Designing a nanobody against an Aspergillus Greek key protein

How can one binder cover exposed aromatic and aliphatic side chains while also satisfying the acidic and polar groups beside them? That is the problem posed by this patch of strands and loops on a beta/gamma crystallin 'Greek key' domain-containing protein from Aspergillus. All structures here are computer models, and every effect on binding is predicted from them rather than measured.

Target sequence: MRLALSFAASALLVTLTAAAPQAQPAPKVTIYNKGEYKGEQVTFAAKGECKSIAPRIESISIPGKSDVWCQVFNNRECQGEGGRVIVDSVAQFSVEEVYPAVICNVFRD

Starting nanobody: QVQLVESGGGLVQAEGSLRLSCLVSGDTFSLSVVGWYRQAPGKQREFVARIYTDGKTKYADSVRGRFTISKDNSKKTLYLQMGSLQPEDTAVYYCRLFWFPLYWGQGTQVTVSS

Predicted structure:
Amino acid sequence: MRLALSFAASALLVTLTAAAPQAQPAPKVTIYNKGEYKGEQVTFAAKGECKSIAPRIESISIPGKSDVWCQVFNNRECQGEGGRVIVDSVAQFSVEEVYPAVICNVFRD
Amino acid sequence: QVQLVESGGGLVQAEGSLRLSCLVSGDTFSLSVVGWYRQAPGKQREFVARIYTDGKTKYADSVRGRFTISKDNSKKTLYLQMGSLQPEDTAVYYCRLFWFPLYWGQGTQVTVSS
């Protein structure tokens, strides 16, 4: 009678429990007070914090394929109902789009 | 206040089809990204699909080719057409609106029997 038949499979399954920790730094977003990514800028991690620039955001750079989403606000404090959600860079907000502030986060997949 | 109401879940046989709906109250629907997540018993909630404001879509690999996400802005409704259903698709399906603060629906149960 041989006892050796089941040991190898069990040992291999035990080794599969060693999952590597994930290092996932939040992507960086940059807002600009001039169009075409010019003028003063503020760079921040997409961690759900209110960020602002005076007098308003005219362009925003979101890294490609970063899974970032941002919501713009018509006040510097990100209070009340926000405006549209953006997921790609905007080279120029229109003259009517007066958004001094933004909150950005990542999609959880 | 934003409310999300899922419907269309139920019991279906393997290889069958089901269509989920999510009605979103308020005027935020067309301005946001919306999607579907699911949670099977004993598992973490996982991404299924989302649709962006410009109509582009993203799918989890496990559902690509079988599920189709869509929306109707005039009806403020998000859809998930699920085809070729398998027992592994059994879960509570949640609608999600990407908006500050983040919103989830209450979920709808999908059960796929063999």
């Amino acid at each position: 009678m041989r006892l050796a038949l089941s040991f190898a499979a069990s040992a291999l399954l035990v080794t599969l429990t060693a999952a590597a920790p994930q290092a996932q730094p939040a992507p960086k977003v940059t807002i600009y007070n001039k169009g075409e990514y010019k003028g003063e800028q503020v760079t921040f991690a997409a961690k759900g914090e209110c960020k602002s620039i005076a007098p308003r955001i005219e362009s925003i750079s979101i890294p490609g394929k970063s899974d970032v989403w941002c919501q713009v606000f018509n006040n510097r404090e990100c209070q009340g109902e926000g405006g549209r959600v953006i997921v790609d860079s905007v080279a120029q907000f229109s003259v009517e789009e007066v958004y001094p502030a933004v909150i950005c986060n990542v999609f959880r997949d | 206040q934003v409310q999300l109401v899922e419907s269309g879940g139920g019991l279906v046989q393997a290889e069958g089809s089901l269509r989920l709906s999510c009605l979103v109250s308020g005027d935020t629907f067309s301005l946001s990204v919306v999607g579907w997540y699911r949670q099977a018993p004993g598992k973490q909630r996982e991404f299924v699909a989302r649709i962006y404001t410009d109509g582009k879509t993203k799918y989890a690999d496990s559902v690509r080719g079988r599920f189709t996400i869509s929306k109707d802005n005039s009806k403020k409704t998000l859809y998930l057409q699920m085809g070729s259903l398998q027992p592994e698709d059994t879960a509570v399906y949640y609608c999600r609106l990407f908006w500050f603060p983040l919103y989830w629906g209450q979920g709808t149960q999908v059960t796929v029997s063999s």

Numbering is sequential along each chain and follows no antibody scheme. At the start, the binder's CDR3 lies against target Trp69 and Gln71, CDR1 pairs with the backbone of target Val85, and CDR2 forms salt bridges with target Asp67 and Asp109. Substitutions are always in the binder, and each design is made from and compared with the best so far, called the reference.

What does Val33Met do in CDR1? The modelled interface deteriorates, and the starting design remains the reference. Valine rests against target Phe107. Methionine keeps that contact and reaches target Trp69 and Val87, while binder Ser32 settles against target Val85. The added contacts do not explain the loss, though the longer chain may fit awkwardly.

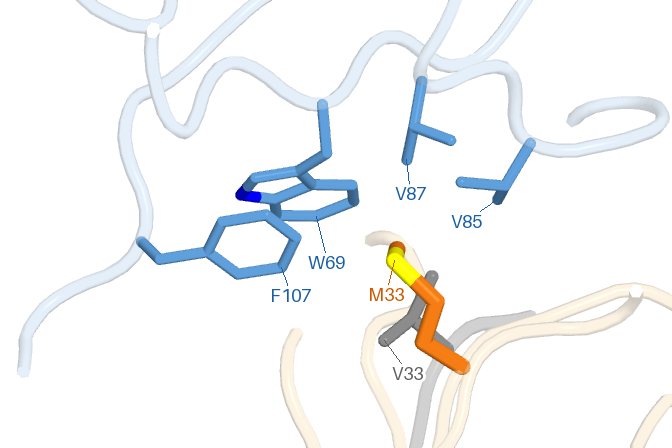
Val33Met is shown with the old side chain gray, the new one orange, and target Trp69, Val85, Val87 and Phe107 blue. In every panel, a dashed line is a polar contact in that particular model; some don't hold up in repeat predictions, and the text doesn't count them.

How does Thr28Val/Ser32Ala/Phe100Asn fare? It improves the modelled interface and becomes the reference. Binder positions 28 and 32 only graze target Glu81 and Val85, respectively, before and after. In CDR3, Asn100 trades phenylalanine's contact with target Ile103 for one with Trp69, keeps the backbone hydrogen bond to target Gln71, and adds a side-chain bond to it. Pairing amides plausibly helps, but no substitution can be credited alone.

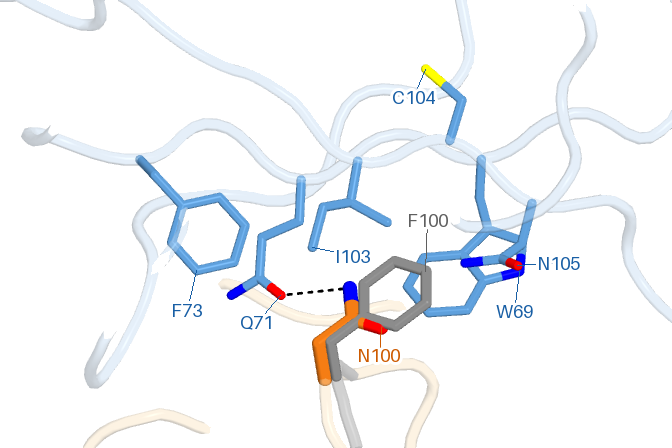
Phe100Asn is shown with target Trp69, Gln71, Phe73 and Ile103.

What follows from Leu31Ile/Phe98Leu? The modelled interface deteriorates sharply, and both are discarded. In the reference, binder Leu31 lies against target Arg84 and bonds backbone to backbone with Val85, while binder Phe98 contacts target Trp69 and Phe107. The new design cannot be placed reliably on the target, so its contacts offer no explanation.

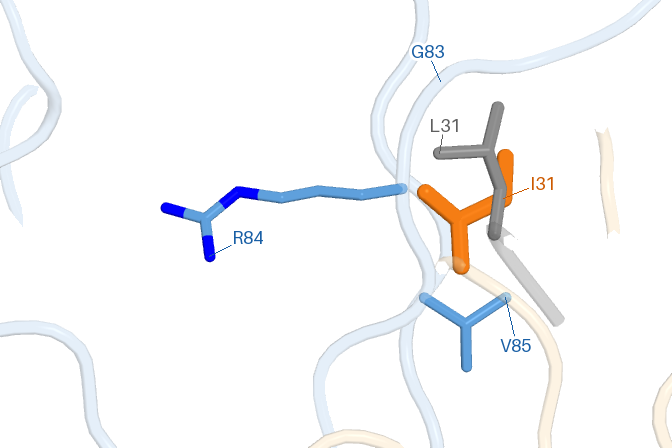
Leu31Ile appears beside target Gly83, Arg84 and Val85.

What is the effect of Tyr52Phe/Asn100Pro? A large deterioration of the modelled interface leaves the reference as it was. Binder Tyr52 had rested on target Val87 and Phe107, and binder Asn100 had bonded to target Gln71. Proline lacks both a backbone NH and a side-chain amide, which could undo that bonding. However, the new arrangement is uncertain, and losing the tyrosine hydroxyl may also matter.

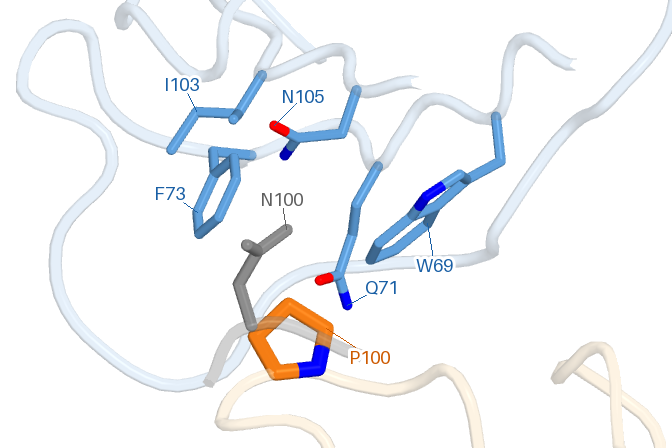
Asn100Pro is drawn with target Trp69, Gln71 and Ile103.

Does Leu102Ile make a difference in CDR3? The modelled interface is essentially unchanged, and leucine stays. Leucine touches target Trp69, whereas isoleucine makes no lasting contact with the target, suggesting that this packing contributes little.

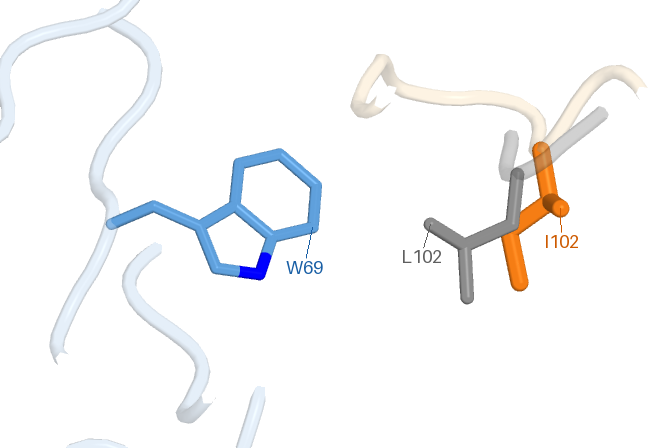
Leu102Ile is shown with target Trp69.

What happens with Lys56Arg in CDR2? The modelled interface improves, making this the reference. Lysine had no stable partner on the target, but arginine forms a salt bridge with target Asp88, and binder Asn100 also gains contact with target Ile103. Since the charge is the same, arginine's longer reach and broad guanidinium group probably make the difference.

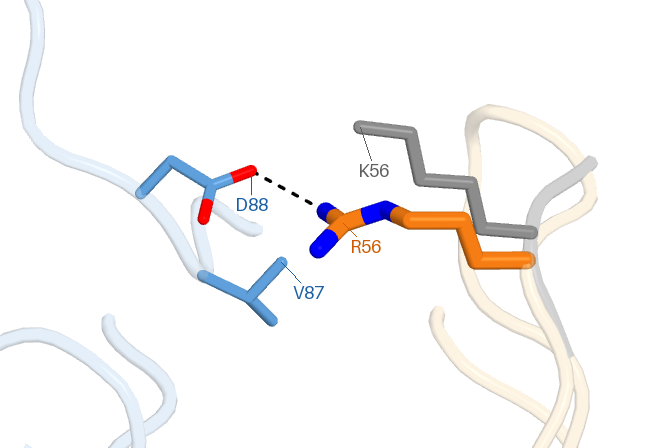
Lys56Arg appears with target Val87 and Asp88.

How does Ala32Val compare? The modelled interface deteriorates greatly, so alanine is retained. Alanine only brushes target Val85, while valine packs against it. Because neighbouring binder Leu31 bonds to the backbone of that same residue, a branched side chain may strain a close approach that the smaller serine and alanine allow.

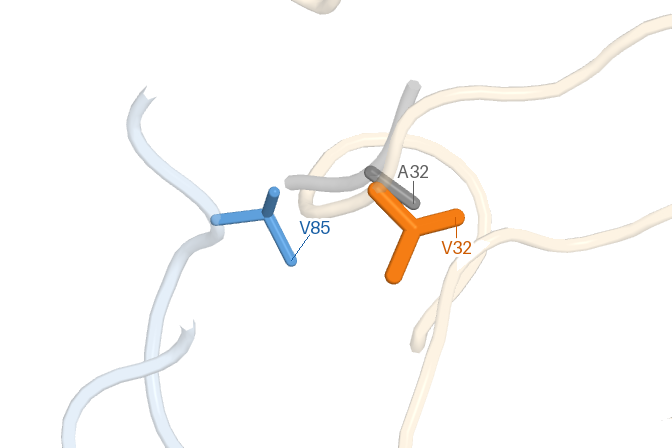
Ala32Val is drawn beside target Val85.

What comes of Phe98Glu/Asn100Phe? The modelled interface deteriorates severely, and neither is kept. Binder Glu98 still lies against target Trp69 and Phe107, probably a costly setting for a carboxylate. Binder Phe100 touches target Phe73 and Ile103 but holds Gln71 only through its own backbone. The salt bridge from binder Arg50 to target Asp67 also disappears. Either substitution could be responsible.

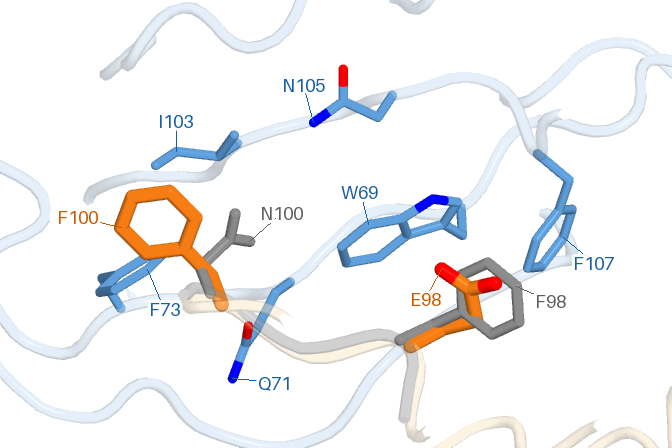
Phe98Glu/Asn100Phe is shown with target Trp69, Gln71, Phe73, Ile103 and Phe107.

Where does Gly55Asp/Leu102Gly lead? It improves the modelled interface, and both substitutions enter the reference. Binder position 55 has no persistent target contact in either form. Gly102 gives up leucine's contact with target Trp69, and binder Trp99 loses one with target Gly83. The contacts do not explain the gain; altered loop conformation is one possibility.

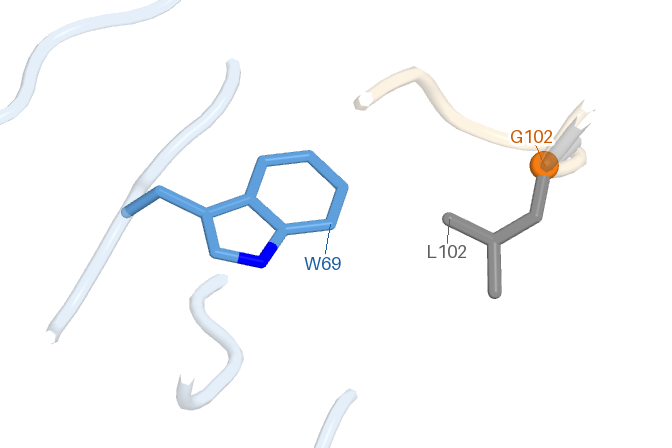
Leu102Gly appears with target Trp69.

What does Arg96Ile do at the base of CDR3? The modelled interface deteriorates, and arginine stays. Neither side chain consistently touches the target, so any cause is presumably indirect, perhaps involving support for the loop.

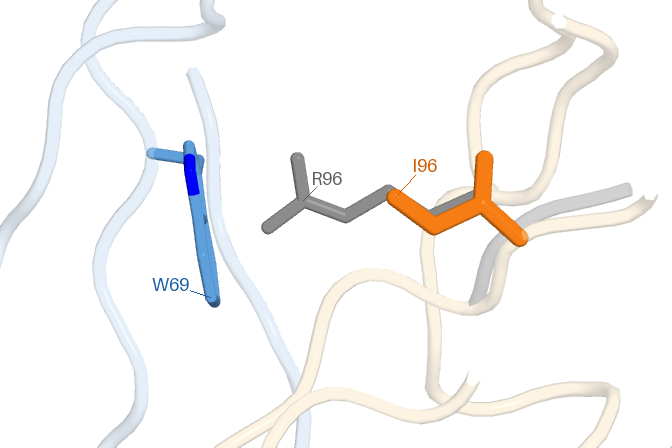
Arg96Ile is drawn with target Trp69.

How does Phe98Asp/Asn100Phe turn out? The modelled interface deteriorates steeply, and the reference stands. Binder Asp98 remains against target Trp69 and Phe107, while binder Phe100 spreads across target Gly48, Trp69, Ile103 and Asn105. Binder Thr53 gains a hydrogen bond to the backbone of target Val85. These additions apparently cannot offset placing a charge against aromatic rings, losing the side-chain bond to target Gln71, and breaking binder Arg50's bridge to target Asp67.

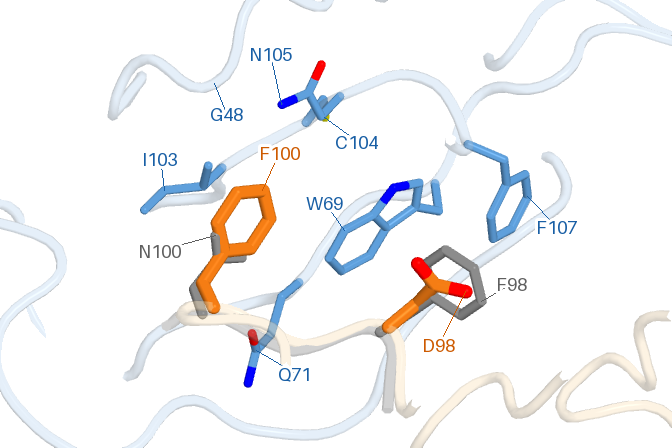
Phe98Asp/Asn100Phe is shown with target Gly48, Trp69, Gln71, Ile103, Asn105 and Phe107.

What results from Val28Tyr/Leu31Asp/Trp99Tyr? There is a large deterioration in the modelled interface, and none is carried forward. Binder Tyr28 packs and hydrogen bonds with target Glu81, which valine hardly reached, and binder Asp31 preserves leucine's contacts. Binder Tyr99 exchanges tryptophan's contact with target Val85 for a bond to the backbone of target Gly82, while binder Asn100 loses its side-chain bond to target Gln71. This design cannot separate the effects.

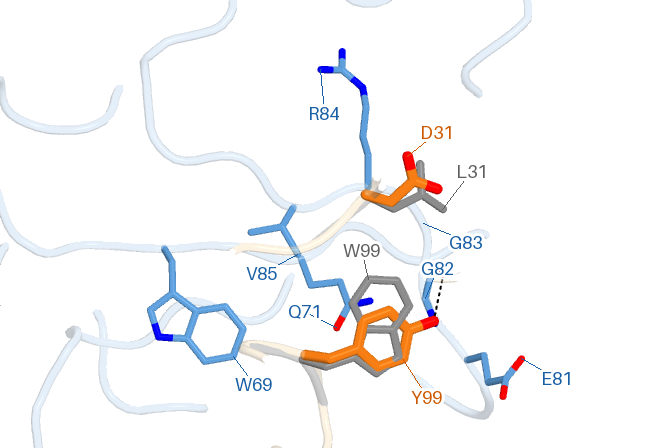
Leu31Asp/Trp99Tyr appears with target Gln71, Glu81, Gly82, Arg84 and Val85.

What about Phe98Val? The modelled interface holds roughly level, and the reference keeps phenylalanine. Valine still contacts target Trp69 and Phe107. Binder Tyr52 and Thr53 gain hydrogen bonds to target Asp67 and the Val85 backbone, respectively. Meanwhile, binder Tyr37, Arg56 and Asn100 lose their respective contacts with target Arg108, Asp88 and Ile103. The gains and losses may cancel.

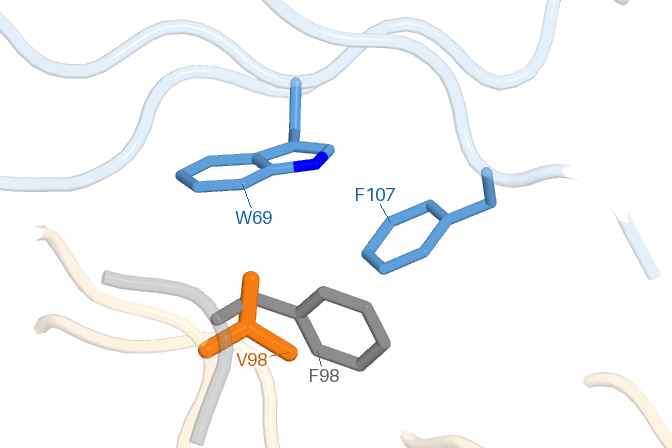
Phe98Val is drawn with target Trp69 and Phe107.

How does Phe98Asp/Asn100Tyr perform? The modelled interface deteriorates heavily, and the pair is dropped. Binder Tyr100 keeps contact with target Ile103 and the backbone bond to target Gln71, but not asparagine's side-chain bond. An acid again sits against target Trp69 and Phe107, and binder Arg50 again loses target Asp67. Acids at position 98 have come only with aromatics at 100, so their costs remain entangled.

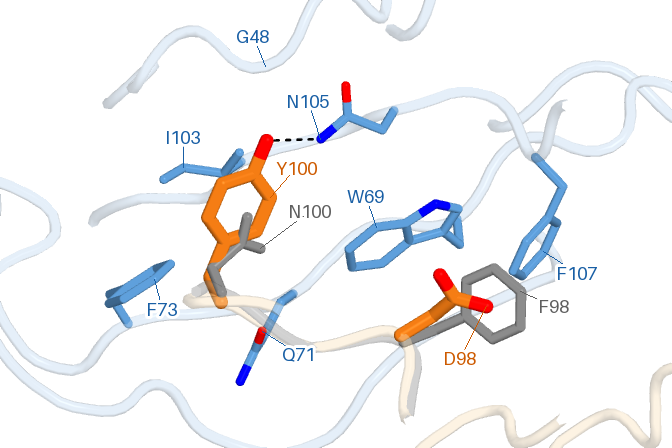
Phe98Asp/Asn100Tyr is shown with target Trp69, Gln71, Ile103 and Phe107.

What does Phe98Leu do by itself? It makes the modelled interface deteriorate sharply, so phenylalanine remains. Leucine still touches target Trp69 and Phe107, but binder Tyr37, Arg50 and Arg56 lose their respective links to target Arg108, Asp67 and Asp88. Since valine is tolerated, neither smaller size nor the missing ring is a sufficient explanation. Leucine's shape may shift the binder: unlike valine, it costs the Arg50 bridge and brings no new hydrogen bonds.

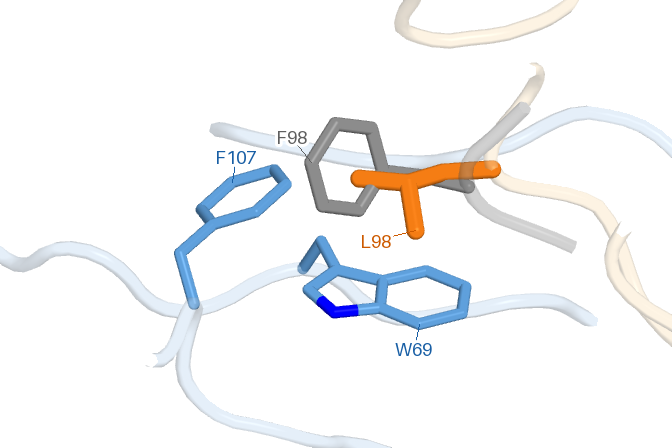
Phe98Leu appears with target Trp69 and Phe107.

How does Trp99Tyr fare alone? The modelled interface deteriorates greatly, and tryptophan stays. Tyrosine keeps contact with target Gln71 and Glu81 and bonds to the Gly82 backbone, but no longer reaches target Val85. Binder Asn100 also shifts from target Ile103 to Trp69. The larger indole probably spans this surface in a way that an added hydrogen bond cannot replace.

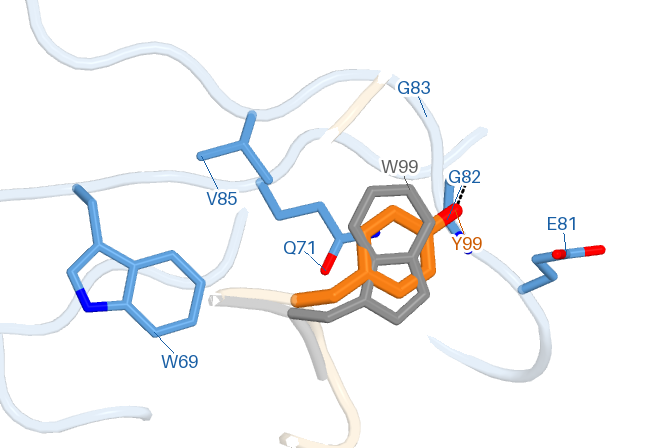
Trp99Tyr is drawn with target Trp69, Gln71, Glu81, Gly82 and Val85.

The best design overall carries Thr28Val/Ser32Ala/Gly55Asp/Lys56Arg/Phe100Asn/Leu102Gly. Its modelled interface is greatly improved over the start and is predicted with confidence, although binder Asp54 lies near the like charge of target Asp88.

Final sequence: QVQLVESGGGLVQAEGSLRLSCLVSGDVFSLAVVGWYRQAPGKQREFVARIYTDDRTKYADSVRGRFTISKDNSKKTLYLQMGSLQPEDTAVYYCRLFWNPGYWGQGTQVTVSS

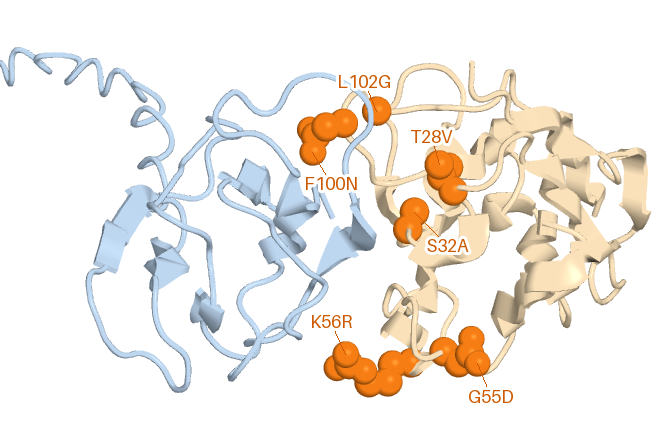
The whole final complex has the target in pale blue and the binder in pale orange, with side chains that differ from the start as orange spheres.

Against this target, the predictions favor a closely fitted nonpolar centre. Binder position 98 suits phenylalanine, or about equally valine, against target Trp69 and Phe107. Binder position 99 suits tryptophan reaching target Val85, and the best designs have asparagine at 100, bonding to target Gln71 through both backbone and side chain. In CDR1 they keep Leu31 paired with the target strand, a small residue at 32 and valine at 33.

Around that centre, the predictions favor positive side chains facing the acidic loops: binder Arg50 and Lys58 toward target Asp67 and Asp109, and binder Arg56 toward target Asp88. Binder framework residues Tyr37 and Phe47 meet target Arg108 and Asp109, while binder position 102 need not touch the target. The predictions disfavor valine at 32, methionine at 33, isoleucine at 96, leucine at 98, tyrosine at 99, and an acid at 98 combined with an aromatic at 100. Extra contacts alone are a poor guide to predicted binding here.